The target is the cobalt chelatase CbiK from Lactobacillales.

Target sequence: MKSAILLASFGTTFKKTRELTIETIYQELKSAYPNWPIYQAYTSNIVRKRIQEHEGLTRLSPLEALQSLKAEGYQRVYIQPLHVINGSEVDKIYQARRETADQDFQVKIARPLLDIYEDYQDLLSVLDQDIQSLAQDEVMVYMAHGTQAPQFTSYVTLDYMLADKPAYVRCVESYPELEEDFIKDLRQKGIKTVHLRPLMLVAGDHAHNDMASEDPDSWQTQFENYGFHVMIHLEGLGEDPAIRQLYLKHLGELMEEDHAG

Starting nanobody, numbered sequentially along the chain: QVQLQESGGGLEQPGGSLRLSCATSGVLSSIFKIGWYRQAPGKQRELVATFNRRGKARYADFVEGRFTISRDNAKNTVYLQMNGLRPEDTAVYYCHARTLVDSGQVSEHYWGQGTQVTVSS

Predicted starting complex, target first:
């Protein structure tokens, strides 16, 4: 059966970040599956347009990629999303399957980083490396993107599962946001140092502008205004090899299940 | 797409007041962050004051309580009330809007033409 792997991410306009994350995962997939054709797609139409205009780089949408693979005679495509949560961007991948799959063209879609309960446990195990190095008066506050879709609960769940650790998840766009009462509660607990790190595949616009900047509304500035020492970590999740291996694990599980069935 | 038009700049004496206005073509409450920047000759553009999408105002430290940002959602207009003006406040003042598109992961930035504020020494 003529088969391919499709790596599907939101995408990014930041070339160095792309190289450290998405392209590194692509190379790790090529090493793990040396006899498989491996292709890329971006779910963001705006990112696709911008990288074409500014770099001359063409990236297909998930629909365009699947249409192309079908026309080339592929019979099965395994898709690994690089998104952190399910939601509207991952839905574009599922919609592309609905528009292309038939009895002669099978499309199998792996989980994003967080889907089932095991995924949360796996992510927590990786994040524990950041957390276990913290001093007694330090905490980690992860900046997640958030979402207006129902899947905002994924970040709530992750934050809840961190309850016994000196780490928190807060979101830019949705509950739980960074609130003044949360900052004050950390002071009451005797915390003196706050570490900020993005819980995002790439450290992009939000990490640079809303987390780590002198903007008075940045998280750095908000914590500094309450007397905290702030330690900035401008590194996306995809820069961590342990995170990249979770995506490879999700793809491997999908492919093993498909062979068993 | 958001269009921004500033007005209200001019010449003032130290200790004086000016009120800047920024009319927007979009619904003000749907903009992620809107506010004012300034740029003096030979200097980098710097933030003065912003509203976030929840309507919370934030100010740069140099404002020292002298400026107040406000908004009128019905008119889709943001204002900067500038009191206690100093010669170092002399700059072009720009209205800036930041919107989020593409599932909130991509920022778009919009700038007005700028309005000159001059405080005589």
């Amino acid at each position: 059966m003529k088969s391919a792997i499709l790596l599907a991410s939101f995408g990014t306009t930041f070339k160095k970040t792309r190289e450290l994350t998405i392209e590194t995962i692509y190379q790790e997939l090529k090493s793990a599956y040396p006899n498989w054709p491996i292709y890329q797609a971006y779910t963001s139409n705006i990112v696709r347009k911008r990288i074409q205009e500014h770099e001359g780089l063409t990236r297909l949408s998930p629909l365009e990629a699947l249409q192309s693979l079908k026309a080339e005679g592929y019979q099965r495509v395994y898709i690994q999303p690089l998104h952190v949560i399910n939601g509207s961007e991952v839905d574009k991948i599922y919609q592309a399957r609905r528009e292309t799959a038939d009895q002669d063209f099978q499309v199998k879609i792996a989980r994003p980083l967080l889907d089932i309960y095991e995924d949360y446990q796996d992510l927590l195990s990786v994040l524990d490396q950041d957390i276990q190095s913290l001093a007694q008066d330090e905490v980690m506050v992860y900046m997640a993107h958030g979402t207006q879709a129902p899947q905002f609960t994924s970040y709530v769940t992750l934050d809840y599962m961190l309850a016994d650790k000196p780490a928190y998840v807060r979101c830019v766009e949705s509950y739980p946001e960074l609130e003044e009462d949360f900052i004050k509660d950390l002071r009451q607990k005797g915390i003196k140092t706050v570490h900020l790190r993005p819980l995002m595949l790439v450290a992009g616009d939000h990490a640079h502008n809303d987390m780590a900047s002198e903007d008075p509304d940045s998280w750095q500035t908000q914590f500094e205004n309450y007397g905290f020492h702030v330690m900035i970590h401008l590194e996306g999740l995809g820069e961590d090899p342990a995170i990249r291996q979770l995506y490879l694990k999700h793809l491997g599980e999908l492919m093993e299940e498909d062979h068993a069935g | 797409q958001v269009q921004l038009q500033e007005s209200g700049g001019g010449l003032e004496q130290p200790g004086g007041s000016l009120r800047l206005s920024c009319a927007t073509s979009g619904v003000l409450s749907s903009i992620f962050k809107i506010g004012w920047y300034r740029q003096a000759p030979g200097k980098q553009r710097e933030l003065v004051a912003t509203f976030n999408r929840r309507g919370k105002a934030r100010y740069a430290d140099f404002v020292e309580g002298r400026f107040t940002i406000s908004r009128d959602n019905a008119k889709n207009t943001v204002y900067l009330q500038m009191n206690g003006l100093r010669p170092e406040d002399t700059a072009v003042y720009y209205c800036h809007a930041r919107t989020l598109v593409d599932s909130g992961q991509v920022s778009e930035h919009y700038w007005g033409q700028g309005t000159q504020v001059t405080v005589s020494s």

All structures and binding effects described here come from computer predictions, not laboratory measurements.

## Positions 32 and 106

What happens if we change the nanobody's phenylalanine 32 to threonine in CDR1 and valine 106 to leucine in CDR3? The candidate is far inferior by the score, so the starting design remains the running best. Phe32 originally rests against the target's Val172, and Val106 against its Phe10. Shrinking one side chain and enlarging the other may spoil these fits, but no reliable complex emerges to tell us.

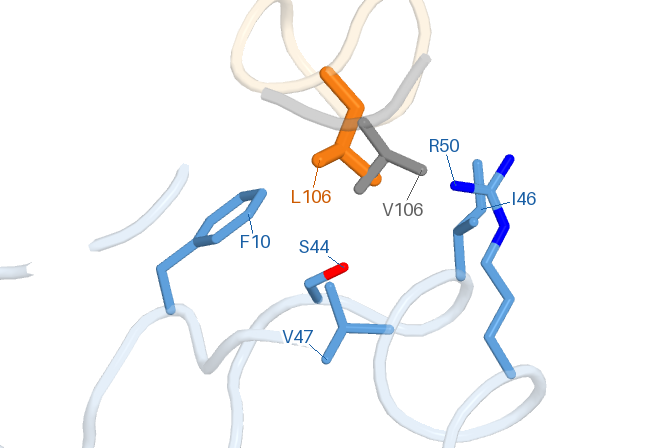
Valine 106 to leucine near the target's Phe10 and Ile46, with the old side chain gray, the new one orange and target residues blue. Throughout, dashed lines are the polar contacts of just the one model drawn; the text counts only contacts that most of the models share.

## Positions 102 and 104

How about aspartate 102 to glutamate and glycine 104 to asparagine, both in CDR3? Together they are predicted to strengthen binding, and both enter the running best. Glu102 preserves aspartate's contacts, including the salt bridge to the target's Lys92, and its longer side chain reaches the backbone of Asn45. Asn104 keeps a backbone hydrogen bond to the target's His206 and adds packing against Glu173, which now also engages the binder's Phe32 and forms a salt bridge with its Arg53. These gains plausibly outweigh the contacts that binder Ser103 loses with target Glu89.

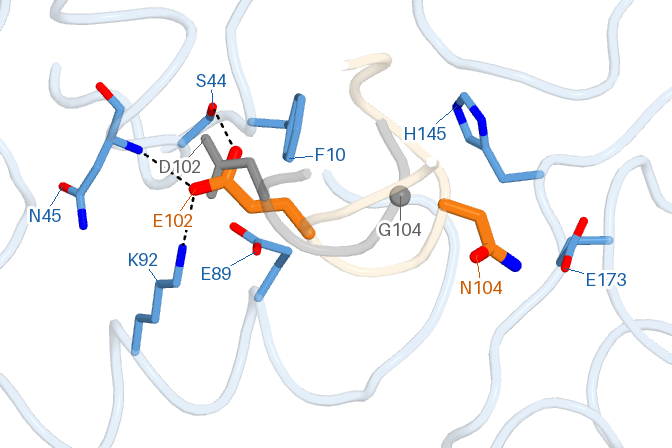
Aspartate 102 to glutamate and glycine 104 to asparagine, with the target's Asn45, Lys92 and Glu173.

## Positions 100 and 104

Can CDR3 take leucine 100 to phenylalanine with asparagine 104 to alanine? The pair is expected to reduce affinity sharply and is dropped. Both original residues touch the target's Glu173 and His206. A rigid ring may crowd that spot while alanine leaves a gap, though the candidate's placement is too uncertain to check.

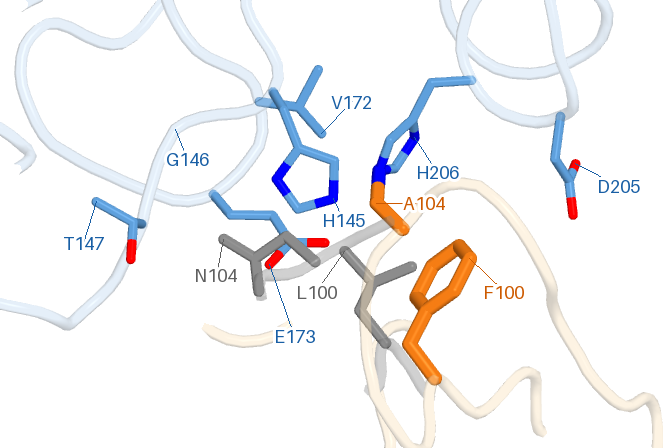
Leucine 100 to phenylalanine and asparagine 104 to alanine, with the target's Glu173 and His206.

## Positions 54 and 58

What follows from changing arginine 54 to histidine and arginine 58 to histidine in CDR2? Predicted binding is about the same, and the running best stands. His54 trades salt bridges with the target's Glu177 and Glu179 for a hydrogen bond to Glu177. His58 still lies against the target's Pro216, but hydrogen-bonds to Asp217 instead of the proline's backbone. Either the charges matter little, or the effects cancel.

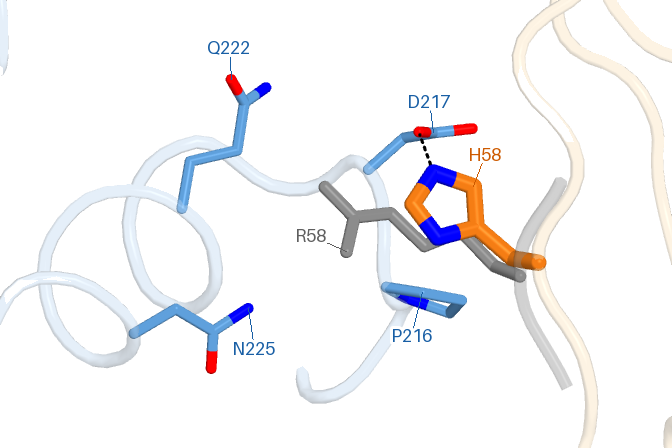
Arginine 58 to histidine, with the target's Pro216 and Asp217.

## Positions 52 and 107

Suppose we change asparagine 52 to histidine in CDR2 and serine 107 to isoleucine in CDR3? This candidate is inferior by the score and is set aside. Position 52 only grazes the target either way. Ile107 packs against the target's Asp205 and His206, giving up serine's hydrogen bonds to Asp205 and Arg50. The binder's Arg98 also loses Asp205, and its Leu100 loses His206. Extra bulk may disturb the loop, but we cannot separate the replacements.

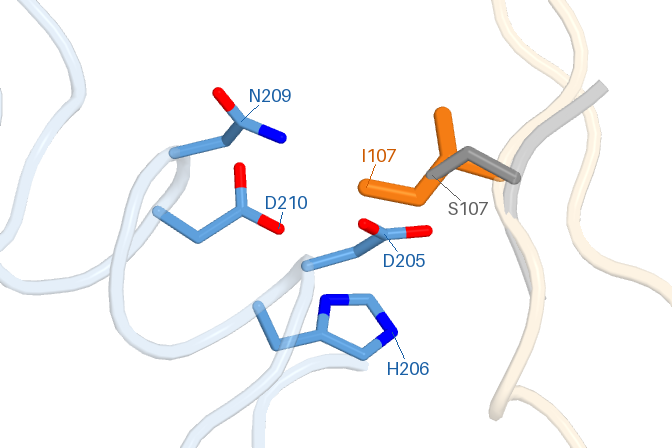
Serine 107 to isoleucine, with the target's Asp205 and His206.

## Positions 98 and 107

What about arginine 98 to histidine and serine 107 to valine, both in CDR3? They are predicted to weaken binding greatly, so neither stays. Arg98 forms salt bridges with the target's Asp205 and Asp210, whereas the shorter, mostly neutral histidine holds no lasting contact. Val107 touches Asp205 without hydrogen bonding. This acidic patch is left without its positive partner, a likely cost.

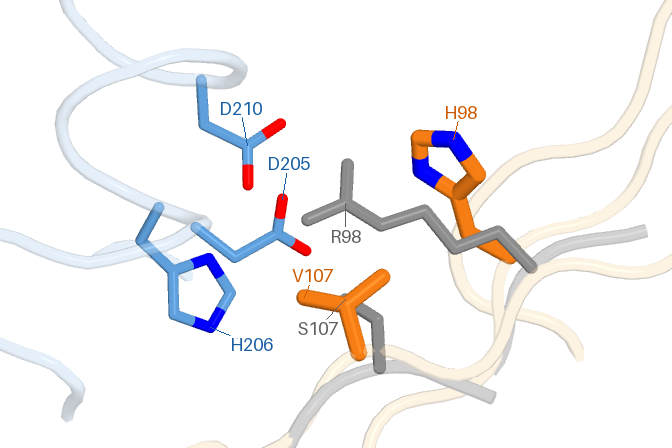
Arginine 98 to histidine and serine 107 to valine, with the target's Asp205 and Asp210.

## Positions 98 and 100

How does CDR3 respond to arginine 98 to valine with leucine 100 to glutamine? Expected affinity falls steeply, and the running best is unchanged. Valine cannot supply arginine's charge to the target's Asp205 and Asp210, and glutamine puts a polar group where leucine packed against Glu173 and His206. Either could matter, but the prediction settles on no dependable arrangement.

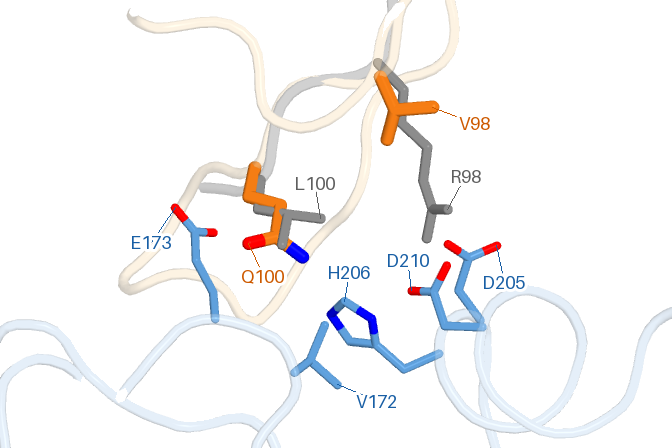
Arginine 98 to valine and leucine 100 to glutamine, with the target's Asp205, His206 and Asp210.

## Positions 32 and 107

What do we get from phenylalanine 32 to tyrosine in CDR1 and serine 107 to asparagine in CDR3? The candidate is predicted to bind more weakly and is not kept. Tyr32 retains packing on the target's Val172 and Glu173 and adds a hydrogen bond to the Val172 backbone, while Asn107 preserves serine's bonds. The binder's Arg98 loses its bridge to target Asp205, but its Lys56 gains one to Glu180. These contacts do not clearly explain the decline.

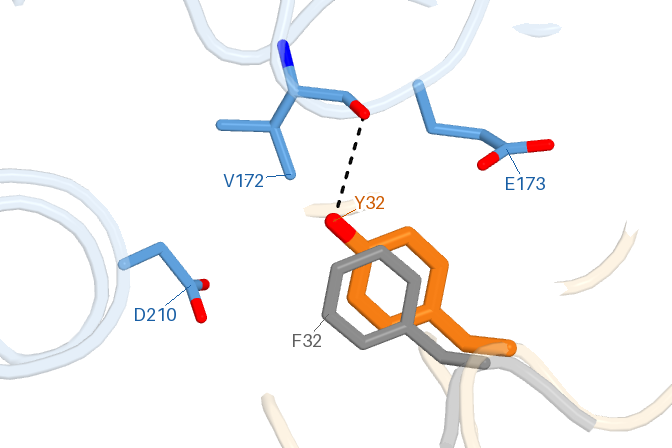
Phenylalanine 32 to tyrosine, with the target's Val172 and Glu173.

## Positions 100 and 102

And if CDR3 receives leucine 100 to histidine and glutamate 102 to valine? The result is much inferior by the score, and we discard both. Valine cannot reproduce glutamate's salt bridge to the target's Lys92 or its side-chain hydrogen bonding, and histidine makes leucine's packing site more polar. With no trustworthy pose, these remain possible reasons only.

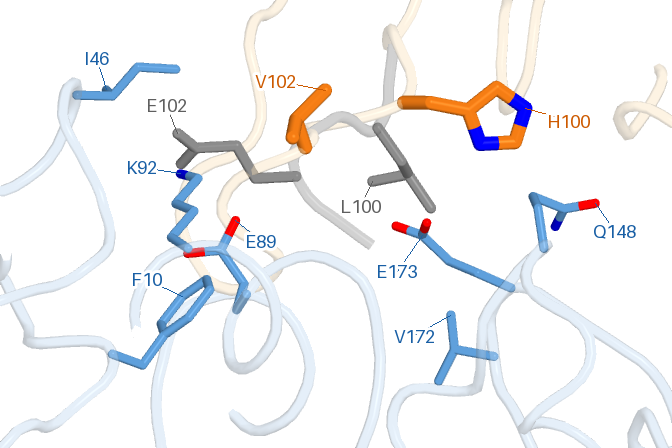
Leucine 100 to histidine and glutamate 102 to valine, with the target's Lys92 and Glu173.

## Positions 104 and 105

What if we return asparagine 104 to glycine and change its CDR3 neighbor, glutamine 105, to glutamate? This is expected to reduce affinity, so the running best holds. Both new residues gain hydrogen bonds to the target's His145, yet Gly104 and the binder's Phe32 no longer pack against target Glu173. Lost packing, or added negative charge on an acidic surface, may outweigh those bonds.

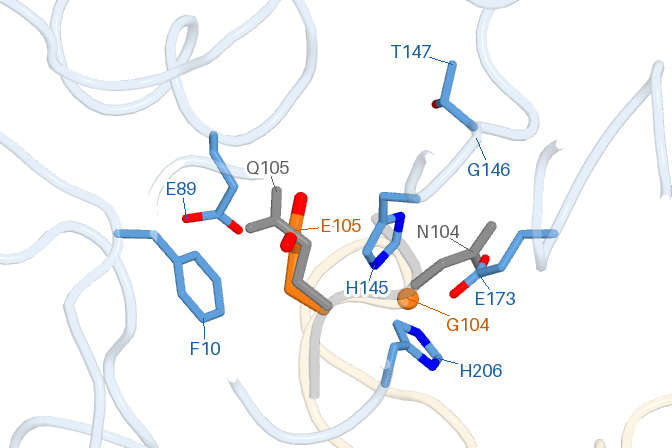
Asparagine 104 to glycine and glutamine 105 to glutamate, with the target's His145 and Glu173.

## Position 58

What does arginine 58 to phenylalanine do alone in CDR2? It is expected to enhance affinity and joins the running best. Arginine touched the target's Pro216 and hydrogen-bonded to its backbone, while the ring spreads across Pro216, Asp217 and Gln222. Elsewhere, the binder's Thr50, Lys56 and Arg98 gain contacts with the target's Asp217, Glu180 and His206, respectively. Aromatic rings pack well on proline, and broad contact appears more useful here than charge.

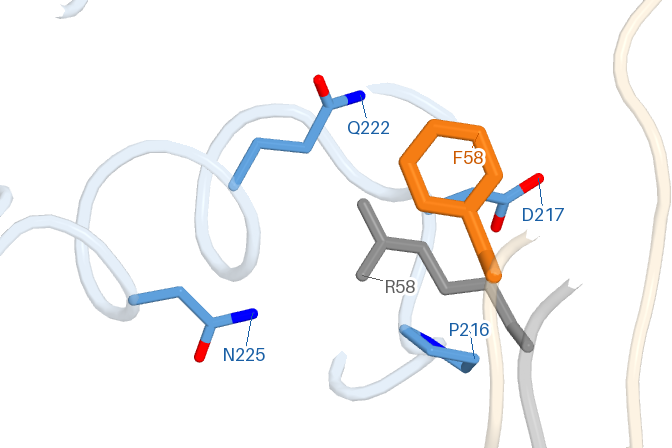
Arginine 58 to phenylalanine, with the target's Pro216, Asp217 and Gln222.

## Positions 53 and 100

How do arginine 53 to tyrosine in CDR2 and leucine 100 to isoleucine in CDR3 fare? Predicted binding weakens markedly, and neither is retained. Tyr53 hydrogen-bonds to the target's Glu177 and the Glu173 backbone, but cannot keep the salt bridge to Glu173. Ile100, branched closer to its backbone, keeps the target's His206 but misses Glu173. Both replacements thus remove an interaction with the same glutamate, which may explain the drop.

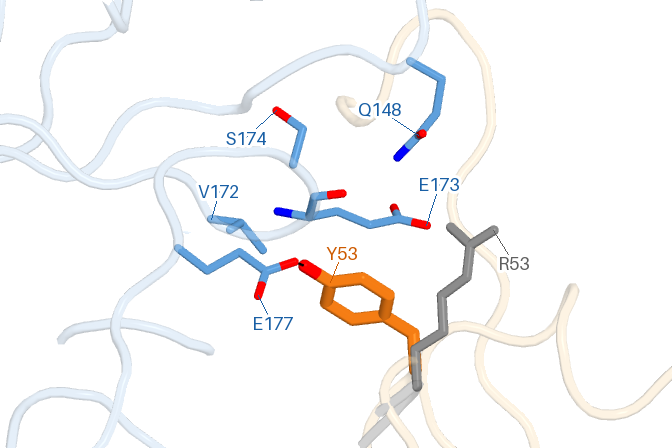
Arginine 53 to tyrosine, with the target's Glu173 and Glu177.

## Positions 100 and 107

What comes of leucine 100 to tyrosine and serine 107 to tryptophan in CDR3? By the score, this candidate is far inferior to the running best, which stays. Leu100 sits against the target's His206 and Ser107 bonds to the adjacent Asp205, so two large rings might crowd this region. No convincing complex is predicted to confirm that.

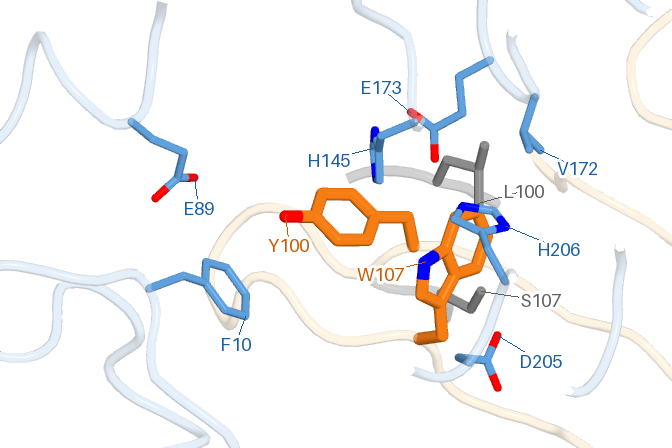
Leucine 100 to tyrosine and serine 107 to tryptophan, with the target's Asp205 and His206.

## Positions 33 and 103

What is the effect of lysine 33 to arginine in CDR1 with serine 103 to aspartate in CDR3? The candidate is superior by the score and becomes the running best. Arg33 keeps the salt bridge to the target's Asp217, though not to Asp210. Position 103 leaves the target's Ser88, and its new carboxylate accepts hydrogen bonds from Thr147 and the Gln148 backbone. The binder's Asn104 loses packing on target His145 but gains bonds to Gln148 and Ser174. This polar network may drive the gain, although neither replacement is tested alone.

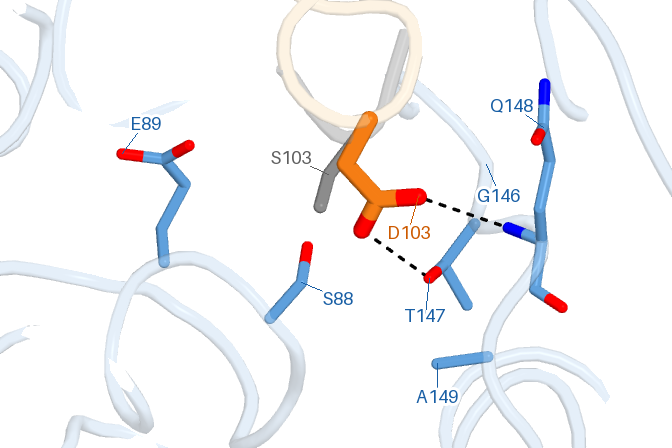
Serine 103 to aspartate, with the target's Ser88, Thr147 and Gln148.

## Position 107

What does serine 107 to valine do by itself in CDR3? Expected affinity is essentially unchanged, and serine stays. Valine exchanges hydrogen bonds to the target's Arg50 and Asp205 for packing on Asp205. The binder's Arg98 loses Asp205 and its Leu100 loses His206, while its Phe32 and Asn104 gain contacts. Those lost interactions therefore seem dispensable here, which points to His98 as the likelier problem in the earlier pairing with Val107.

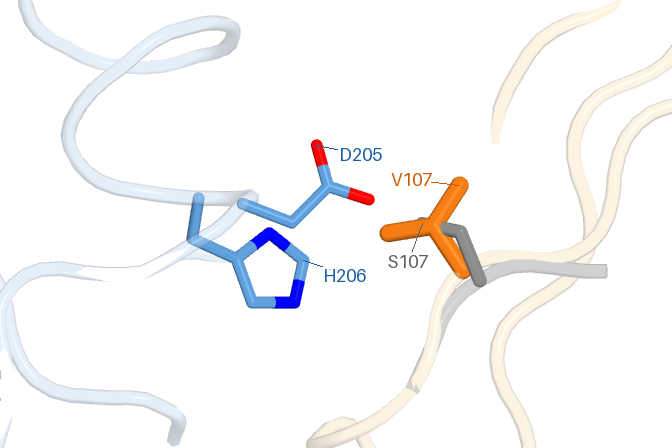
Serine 107 to valine, with the target's Asp205 and His206.

## Positions 33 and 105

Where do arginine 33 to tyrosine in CDR1 and glutamine 105 to leucine in CDR3 take us? They are expected to reduce affinity substantially and are left behind. Tyr33 replaces the salt bridge to the target's Asp217 with a hydrogen bond and packing. Leu105 still touches the target's Phe10 and His145, but also brings a nonpolar group against charged Glu89. The binder's Phe32, Phe58 and Asn104 each lose contact with a partner, suggesting a wider loosening.

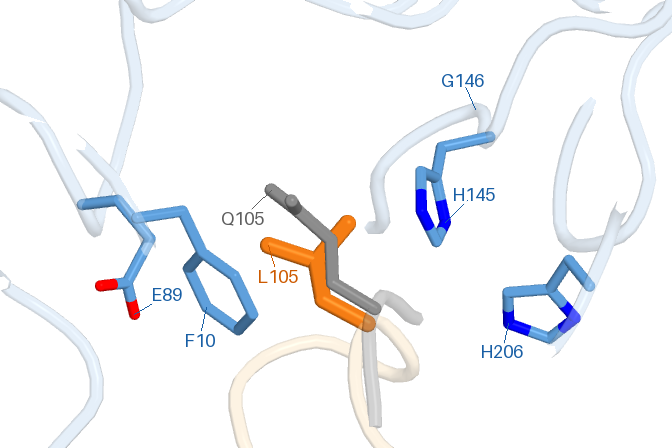
Glutamine 105 to leucine, with the target's Phe10, Glu89 and His145.

## Positions 54 and 101

What happens with arginine 54 to leucine in CDR2 and valine 101 to phenylalanine in CDR3? Binding is predicted to weaken considerably, so neither is adopted. Leu54 abandons the salt bridge to the target's Glu177 and finds no stable partner, while Phe101 packs on Ile46 just as valine did. The binder's Asn104 loses its bond to target Ser174, though its Glu108 gains a bridge to Arg50. Since histidine at 54 still bonded to Glu177 in a tolerated pair, a polar partner may be what counts.

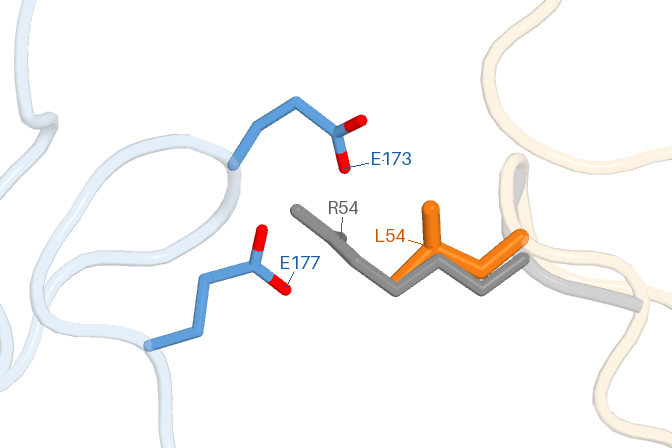
Arginine 54 to leucine, with the target's Glu173 and Glu177.

## What the predictions favor

So which design comes out on top? It carries Arg33, Phe58, Glu102, Asp103 and Asn104, is far superior to the start by the score, and has a confidently predicted interface.

Its sequence: QVQLQESGGGLEQPGGSLRLSCATSGVLSSIFRIGWYRQAPGKQRELVATFNRRGKAFYADFVEGRFTISRDNAKNTVYLQMNGLRPEDTAVYYCHARTLVEDNQVSEHYWGQGTQVTVSS

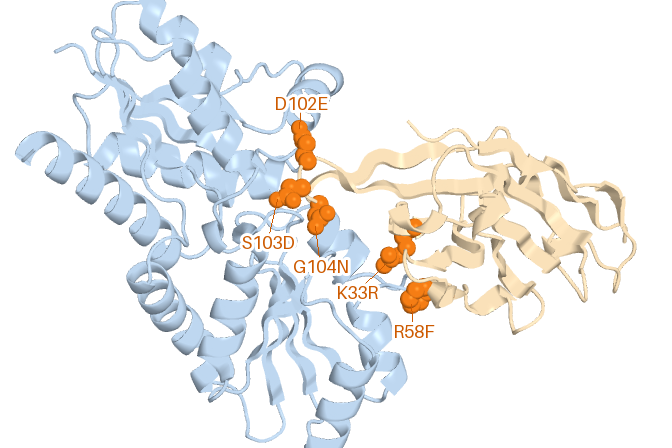
The whole final complex, with the target pale blue, the binder pale orange and side chains that differ from the start as orange spheres.

What, then, does this target want? The predictions favor positive binder residues facing its acids: Arg33 at Asp217, Arg53 at Glu173, and Arg98 at Asp205 and Asp210, with a polar residue at 54 for Glu177. They favor aromatic packing from the binder's Phe58 on the target's Pro216, and from Phe32 on Val172 and Glu173. In CDR3, they favor Leu100 against the target's Glu173 and His206, Glu102 reaching Lys92, and Asp103 and Asn104 hydrogen-bonding around Thr147, Gln148 and Ser174. The binder's Val101, Gln105 and Val106 cover the target's Ile46, Phe10 and His145, while position 107 accepts serine or valine.

The predictions discourage stripping charge from binder positions 33, 53 and 98, adding bulky rings to CDR3, or replacing Leu100. Every candidate altering that leucine fares far worse, although each carries a second replacement, so these cautions rest on pairs rather than isolated effects.